Engineer: The target is Pancreas/duodenum homeobox protein 1.

Target sequence: MDRYGDIFTAEKLESLFPAERTDDFFEALFGDAEEGSYDIALGYTGGDGKSLGFEIRLSQRPGKCLACNLTYGLPQVFSRHPIINVQGIADAVASAVGGGSARWKLRATEEVSSTLHIIPLCIEVE

Starting minibinder: NRKDIYKEIIEVTEIFLLFLMENKDGSEHHKSIKKKMMDHGLELAKKVSEELYEKFLKIKKKIQ

Structure prediction before any mutation:
Amino acid sequence: MDRYGDIFTAEKLESLFPAERTDDFFEALFGDAEEGSYDIALGYTGGDGKSLGFEIRLSQRPGKCLACNLTYGLPQVFSRHPIINVQGIADAVASAVGGGSARWKLRATEEVSSTLHIIPLCIEVE
Amino acid sequence: NRKDIYKEIIEVTEIFLLFLMENKDGSEHHKSIKKKMMDHGLELAKKVSEELYEKFLKIKKKIQ
């Protein structure tokens, strides 16, 4: 069923989206990485054929307020953001599974809890 | 090139600011976020072009 779980391990996901990109994102946004209210990380949710499901996880930082940040605007922002670089993530995913190219789509932000929001990332490998 | 990267960052910052403006939240937190994003965005825009800087300045007036 899901044959990609052995590829998209925690270590692989970290290489696709290194934790330092979070600080780069907030540095670009505010001029100070410490102003960020959440950490950004990539998660794998499962695959079926050439369709791979990921999610961008927004985890509240200690002493900050994730819910105060109106994360519903981030799919539009992330889709074009050169530091987040969703296209680069999708290209690396396609390469990891032996494919040539990838199409991708970000879906609307989901509030899993007060401390965790997710943005689904669907990747189609050609 | 570095100016192309700055331009993209400024454009996505504009999208985010417009989103925040449409949500009309007057909390201290949102006001602080908008101000920080605007001030830093103007700084970056000044490095890119006068046109982009003036565009961002118009957004700042709307936020006020």

Analyst: All structures and binding changes here are computed predictions, and none has been checked by measurement.

Engineer: The first mutant is E8T/I15D, on the binder's first helix. E8 forms a salt bridge with target R80 and touches P82, while I15 lies against target Q76 and R80. What happens?

Analyst: It ranks higher than the start and becomes the best design so far. T8 still touches target P82, and D15 takes over the bridge to R80. Binder I9 shifts from target A28 to I83. Position 15 may be a better place for a negative charge to meet the arginine, though the swaps aren't tested separately.

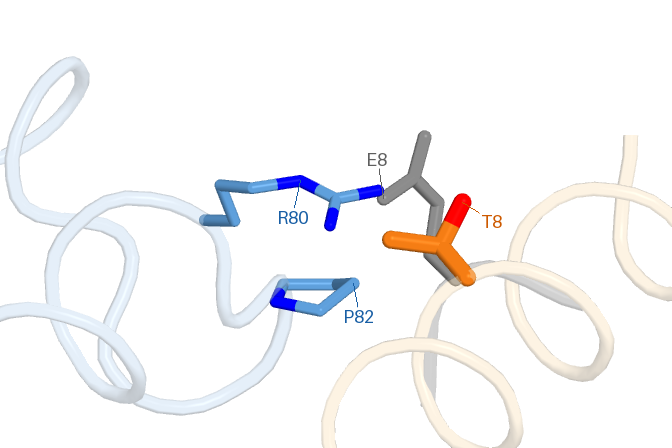
E8T beside target R80 and P82, with the old side chain in gray, the new one in orange and target residues in blue. Only one of the repeated predictions is pictured each time, with dashes for its possible hydrogen bonds; the description keeps to bonds found in a majority of the models.

Engineer: Building on that, what about E11W/V12W? Binder E11 only grazes target R80, and V12 sits against target V77 and R80.

Analyst: It scores far below the best design so far, so both swaps are dropped. No reliable bound arrangement emerges. Tryptophan may be too large for the space valine fills against the target helix, but there are no contacts to confirm that.

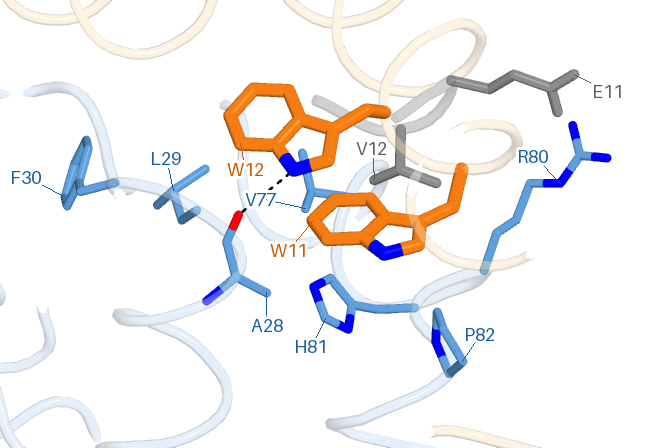
V12W and E11W, with target residues including V77, R80 and H81.

Engineer: E11F/H30M replaces that same glutamate along with H30, which touches target L70 from the binder's second helix. How does it fare?

Analyst: Predicted affinity decreases, and the mutant is set aside. F11 hardly reaches target R80, while M30 touches target C68 as well as L70. Elsewhere, binder I9 loses target I83 and binder F16 loses target G73, which might outweigh the added contact.

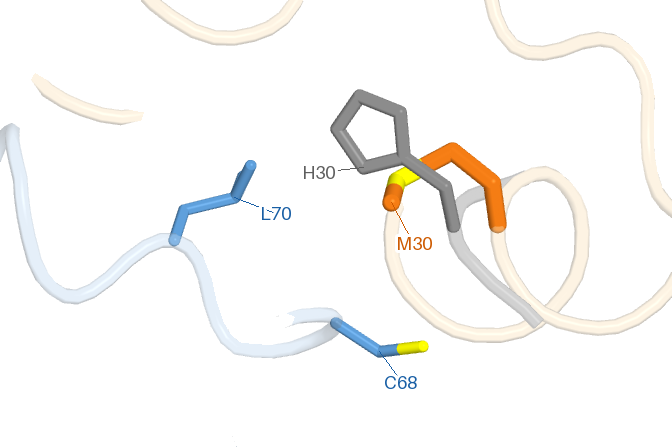
H30M beside target C68 and L70.

Engineer: And F19W/H40N? Binder F19 rests on target Y72 and G73. H40 hydrogen-bonds to the target backbone at E27 and A28 and lies along L29, F30 and G31.

Analyst: This pair is predicted to boost binding and is carried forward. W19 keeps the old contacts and extends to target L70. N40 lies along the same target stretch, but now bonds to the backbone of A28 and L29. The broader ring probably buries more surface, and the compact amide may fit that backbone better. Either could account for the gain.

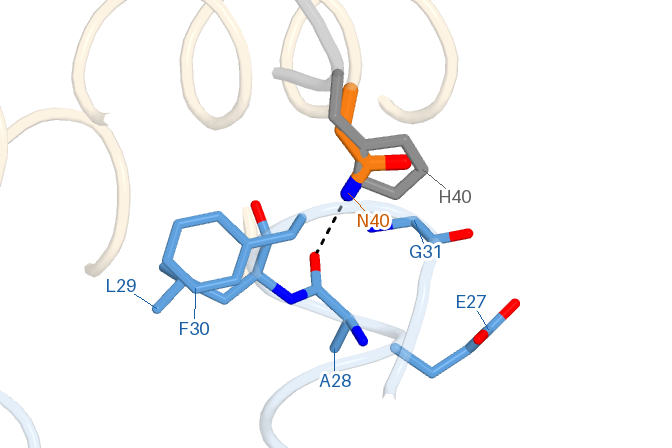
H40N beside the target stretch from E27 to G31.

Engineer: Next is K36Y/M37W on the second helix. K36 makes a salt bridge with target E35, and M37 nestles against target L29 and F30.

Analyst: It ranks far lower and is discarded. The binder can't be placed on the target with any confidence. Bulky rings may crowd the surface around target F30, and tyrosine cannot replace lysine's charge, but that is inference from chemistry alone.

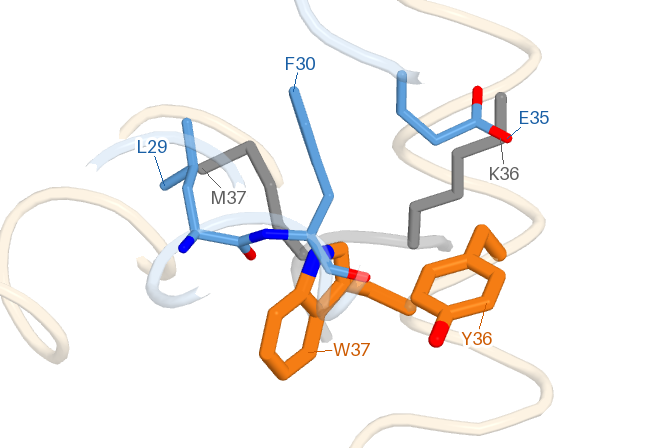
K36Y/M37W laid onto the earlier design's pose, beside target L29, F30 and E35.

Engineer: What about N23Q/D39N? N23 is in the binder's loop and D39 in its second helix, and neither has a lasting contact with the target.

Analyst: Predicted affinity is essentially unchanged, so the best design so far stays. Neither new residue engages the target steadily, which probably explains why these mild swaps matter little, even though binder V12 picks up target H81.

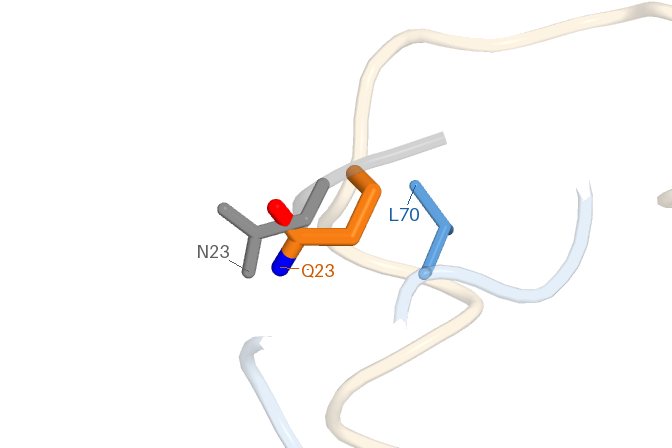
N23Q shown with target L70.

Engineer: V12F/N40V changes the binder valine against target V77 and R80, and the asparagine bonded to the backbone of target A28 and L29. The result?

Analyst: It scores far below the best design so far and isn't kept. With no trustworthy pose, the reasons are tentative. Valine's side chain cannot make asparagine's hydrogen bonds, and phenylalanine may overfill position 12. Both mutants with an aromatic residue there fare badly, though each carries another swap.

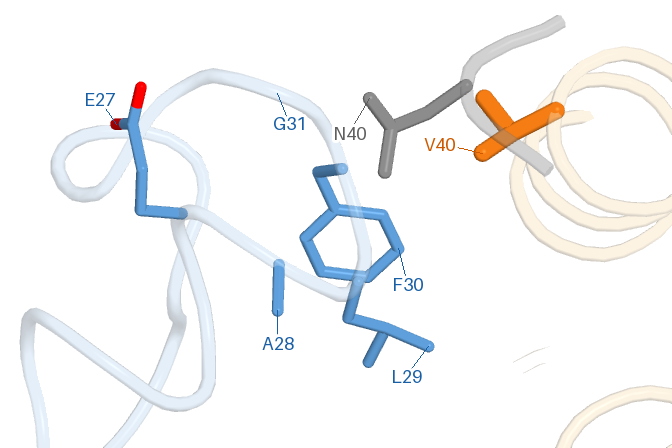
N40V with target E27, A28, L29, F30 and G31.

Engineer: How about I9L/L44F? Binder I9 contacts target H81, P82 and I83, while L44 on the second helix just brushes target A28.

Analyst: Predicted affinity decreases sharply, and neither swap stays. L9 keeps target P82 but trades H81 and I83 for A28, which binder F44 also touches. Binder W19 loses target L70. Isoleucine's branching may suit the target loop better, or the new ring may nudge the binder out of position.

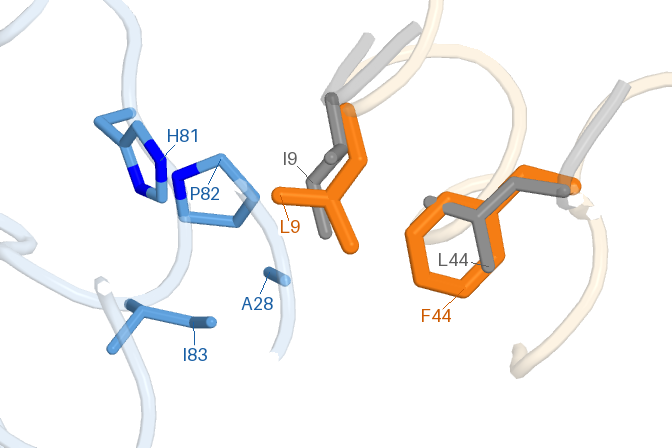
I9L and L44F with target A28, H81, P82 and I83.

Engineer: Then I5M/F16Y, both on the first helix. I5 touches target P82, and F16 sits among target L29, L70, G73, L74 and V77.

Analyst: This mutant ranks higher and becomes the best design so far. M5 still touches target P82. Y16 keeps its ring among target L29, G73, L74 and V77 and adds a hydrogen bond to the backbone of L70. Binder K36 also gains target F30. A hydroxyl that finds a partner while the ring stays in its nonpolar pocket is a plausible reason, though M5 may contribute.

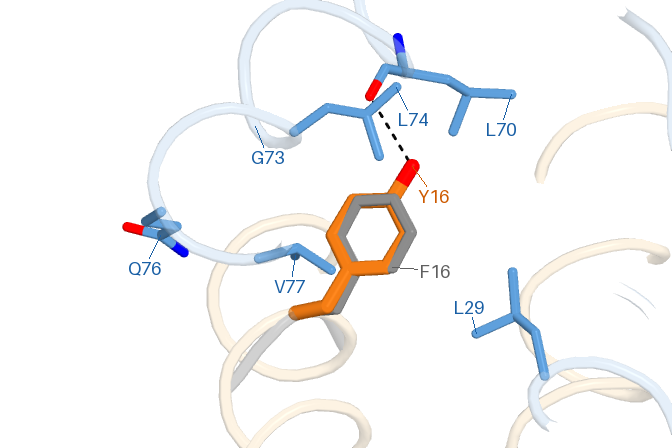
F16Y among target L29, L70, G73, L74, Q76 and V77.

Engineer: What does I9S/H30E do? Binder I9 lies against the target loop at H81, P82 and I83, and H30 leans on target L70.

Analyst: It is predicted to diminish binding, so it is dropped. S9 hydrogen-bonds to target H81 but gives up isoleucine's packing, while E30 still touches target L70. A small polar side chain probably can't make up for the lost nonpolar cover on that loop, and the new charge could carry its own cost.

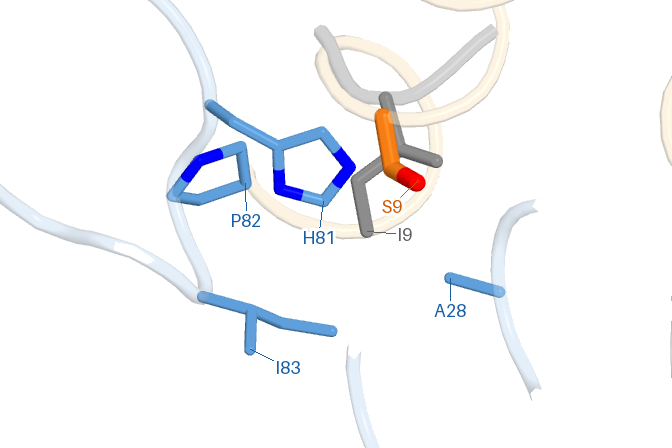
I9S with target A28, H81, P82 and I83.

Engineer: And E11R/L20M? In the current design, binder E11 has a salt bridge with target R80, and L20, further along the first helix, touches target L70.

Analyst: It ranks about level and isn't adopted. R11 only skims target R80, and M20 keeps the contact with target L70. The bridge from position 11 seems dispensable, perhaps because binder D15 already pairs with that arginine.

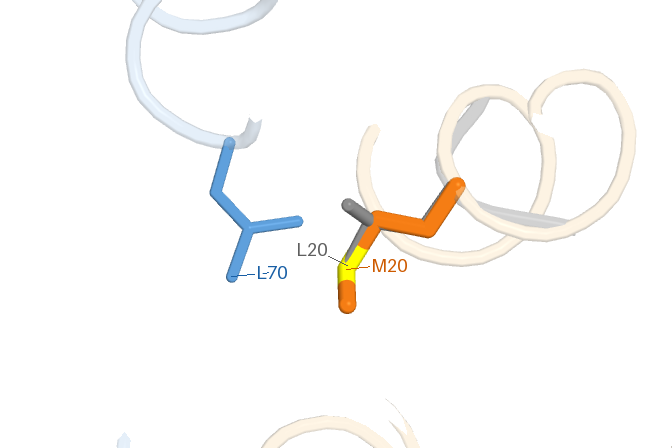
L20M beside target L70.

Engineer: Next, W19A/M37G. Binder W19 now spreads over target N69, L70, Y72 and G73, and M37 covers target L29 and F30.

Analyst: Predicted affinity decreases greatly, and the mutant is rejected. A19 scarcely reaches target L70, and G37 has almost no hold on target L29 and F30. Binder Y16 also loses its backbone hydrogen bond. New bonds from binder H29 to target S37 and from binder H30 to the backbone of target C68 don't compensate. Lost nonpolar packing is the likely cause, and glycine may also weaken the helix.

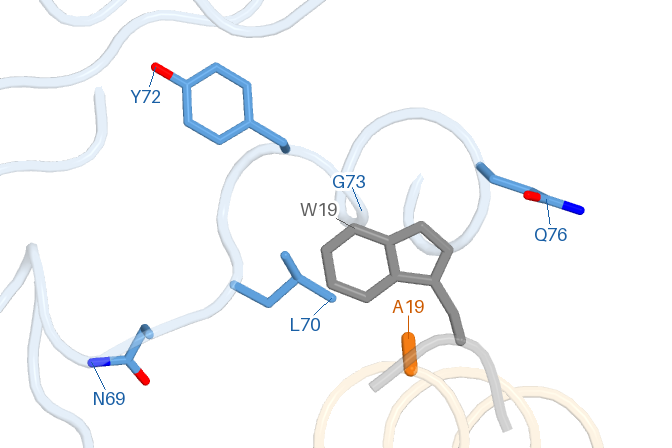
W19A with target N69, L70, Y72, G73 and Q76.

Engineer: What about Y16M/N40M? Binder Y16 fills its pocket and bonds to the backbone of target L70, while N40 bonds to the backbone of target A28 and L29.

Analyst: It scores below the best design so far and is left behind. M16 retains only target L29 and V77. M40 lies along target L29, F30 and G31. Neither methionine makes the backbone hydrogen bonds, which suggests that nonpolar contact alone is not enough at one or both positions.

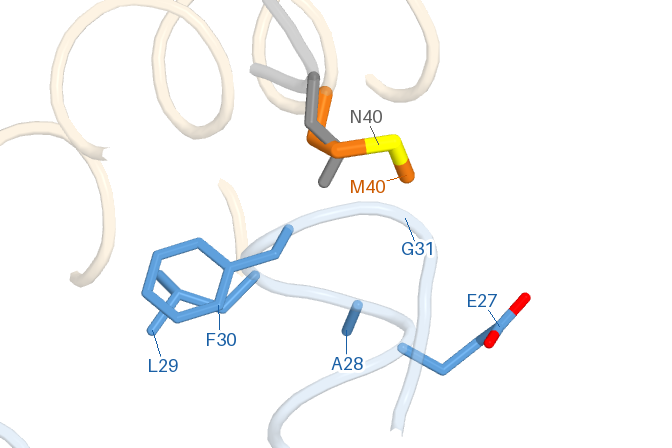
N40M beside target residues E27 through G31.

Engineer: M5L/H30W alters the binder residues touching target P82 and L70, respectively. Where does it land?

Analyst: It ranks far lower, so M5 and H30 stay. L5 still touches target P82, and W30 spreads across target C68, N69 and L70, while binder W19 loses target N69. The tryptophans might compete for room, but the contacts don't explain a drop this large.

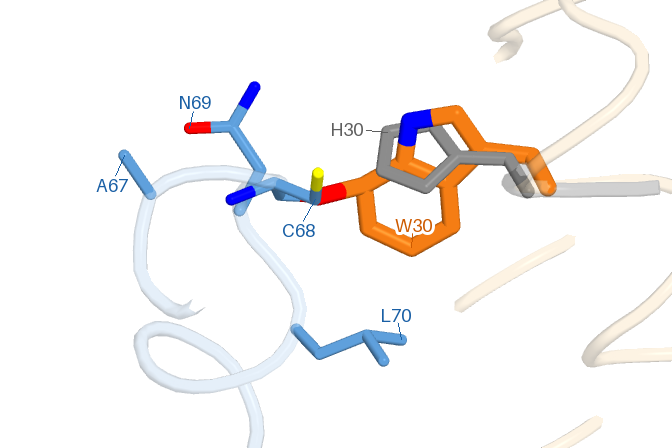
H30W with target A67, C68, N69 and L70.

Engineer: And K36M/M37I? Binder K36 touches target F30 and forms a salt bridge with E35, and M37 rests on target L29 and F30.

Analyst: Predicted affinity increases, and both swaps are carried forward. M36 touches target F30 and E35 without the bridge, and I37 keeps target L29 and F30. Medium-sized nonpolar side chains may fit this hydrophobic patch more snugly, which would agree with the poor showing of the aromatic pair and of glycine. The contacts don't reveal which swap matters more.

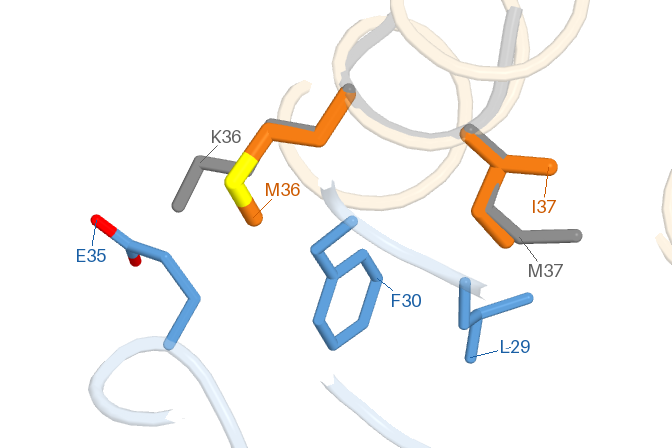
K36M and M37I beside target L29, F30 and E35.

Engineer: H30M/M36K puts the lysine back where M36 touches target F30 and E35, and replaces the binder histidine against target L70. What follows?

Analyst: It scores about the same, and the best design so far stands. M30 touches target L70, and K36 restores the bridge to target E35, while binder E11 loses its bridge to target R80. This hints that I37 matters more than M36 in the previous gain, but the accompanying swap at position 30 prevents a clean comparison.

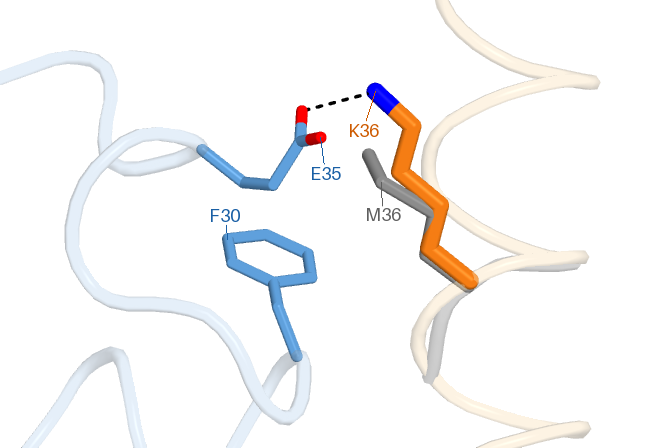
M36K beside target F30 and E35.

Engineer: What about D15E/I33V? Binder D15 pairs with target R80, and I33 on the second helix touches target F30 and L70.

Analyst: Predicted binding holds steady, and the swaps aren't kept. E15 preserves the salt bridge, V33 touches the same target residues, and binder H29 picks up target C65. Each swap keeps its side chain's character, which probably explains why a small change in length is tolerated.

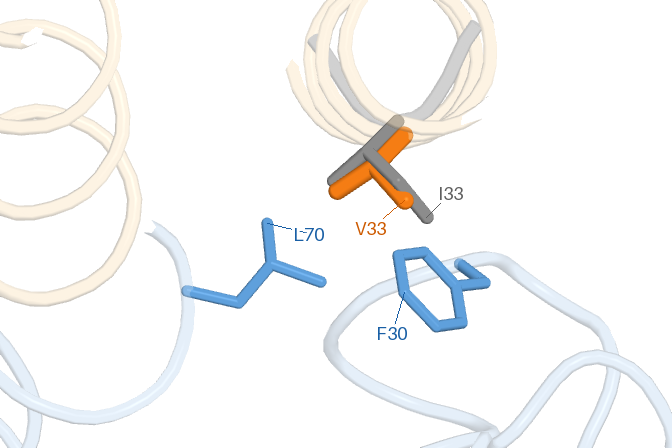
I33V beside target F30 and L70.

Engineer: Which design is best overall?

Analyst: The one carrying I5M/E8T/I15D/F16Y/F19W/K36M/M37I/H40N. It ranks far higher than the start, and its interface is predicted with confidence.

Final sequence: NRKDMYKTIIEVTEDYLLWLMENKDGSEHHKSIKKMIMDNGLELAKKVSEELYEKFLKIKKKIQ

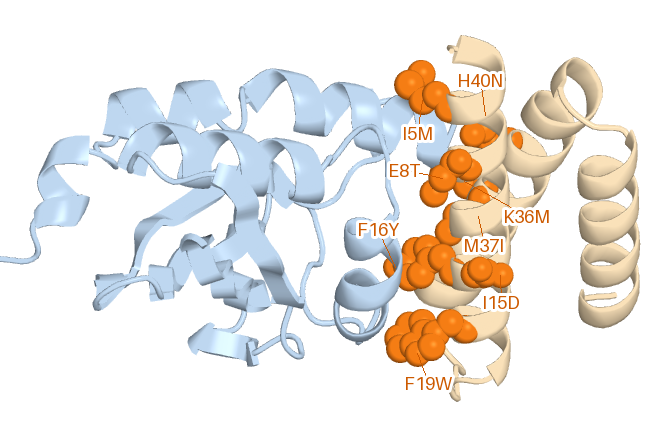
The whole final complex, with the target in pale blue, the binder in pale orange and side chains that differ from the start as orange spheres.

Engineer: So what does this target want from a binder?

Analyst: The swaps come in pairs, so preferences at single positions are inferences. On the binder's first helix, the predictions favor tyrosine at 16, sitting among target L29, G73, L74 and V77 and bonding to the backbone of L70. They also favor a broad aromatic ring at 19 over target Y72 and G73, and either acidic residue at 15 facing target R80. A compact valine suits 12, and isoleucine suits 9, against the target loop from H81 to I83, with binder M5 and T8 alongside on target P82.

On the second helix, they favor moderate nonpolar side chains at 33 and 37 around target F30, methionine or lysine at 36, and asparagine at 40 to bond with the backbone of target A28 and L29. Salt bridges from binder positions 11 and 36 appear optional.

The predictions argue against aromatic bulk at binder position 12 or at 36 and 37 together, against stripping 19 and 37 down to tiny residues, and against giving up the hydrogen bonds at 16 and 40. Mutants with leucine or serine at 9, tryptophan at 30 or phenylalanine at 44 also rank lower, even though each of those residues makes a new interaction with the target.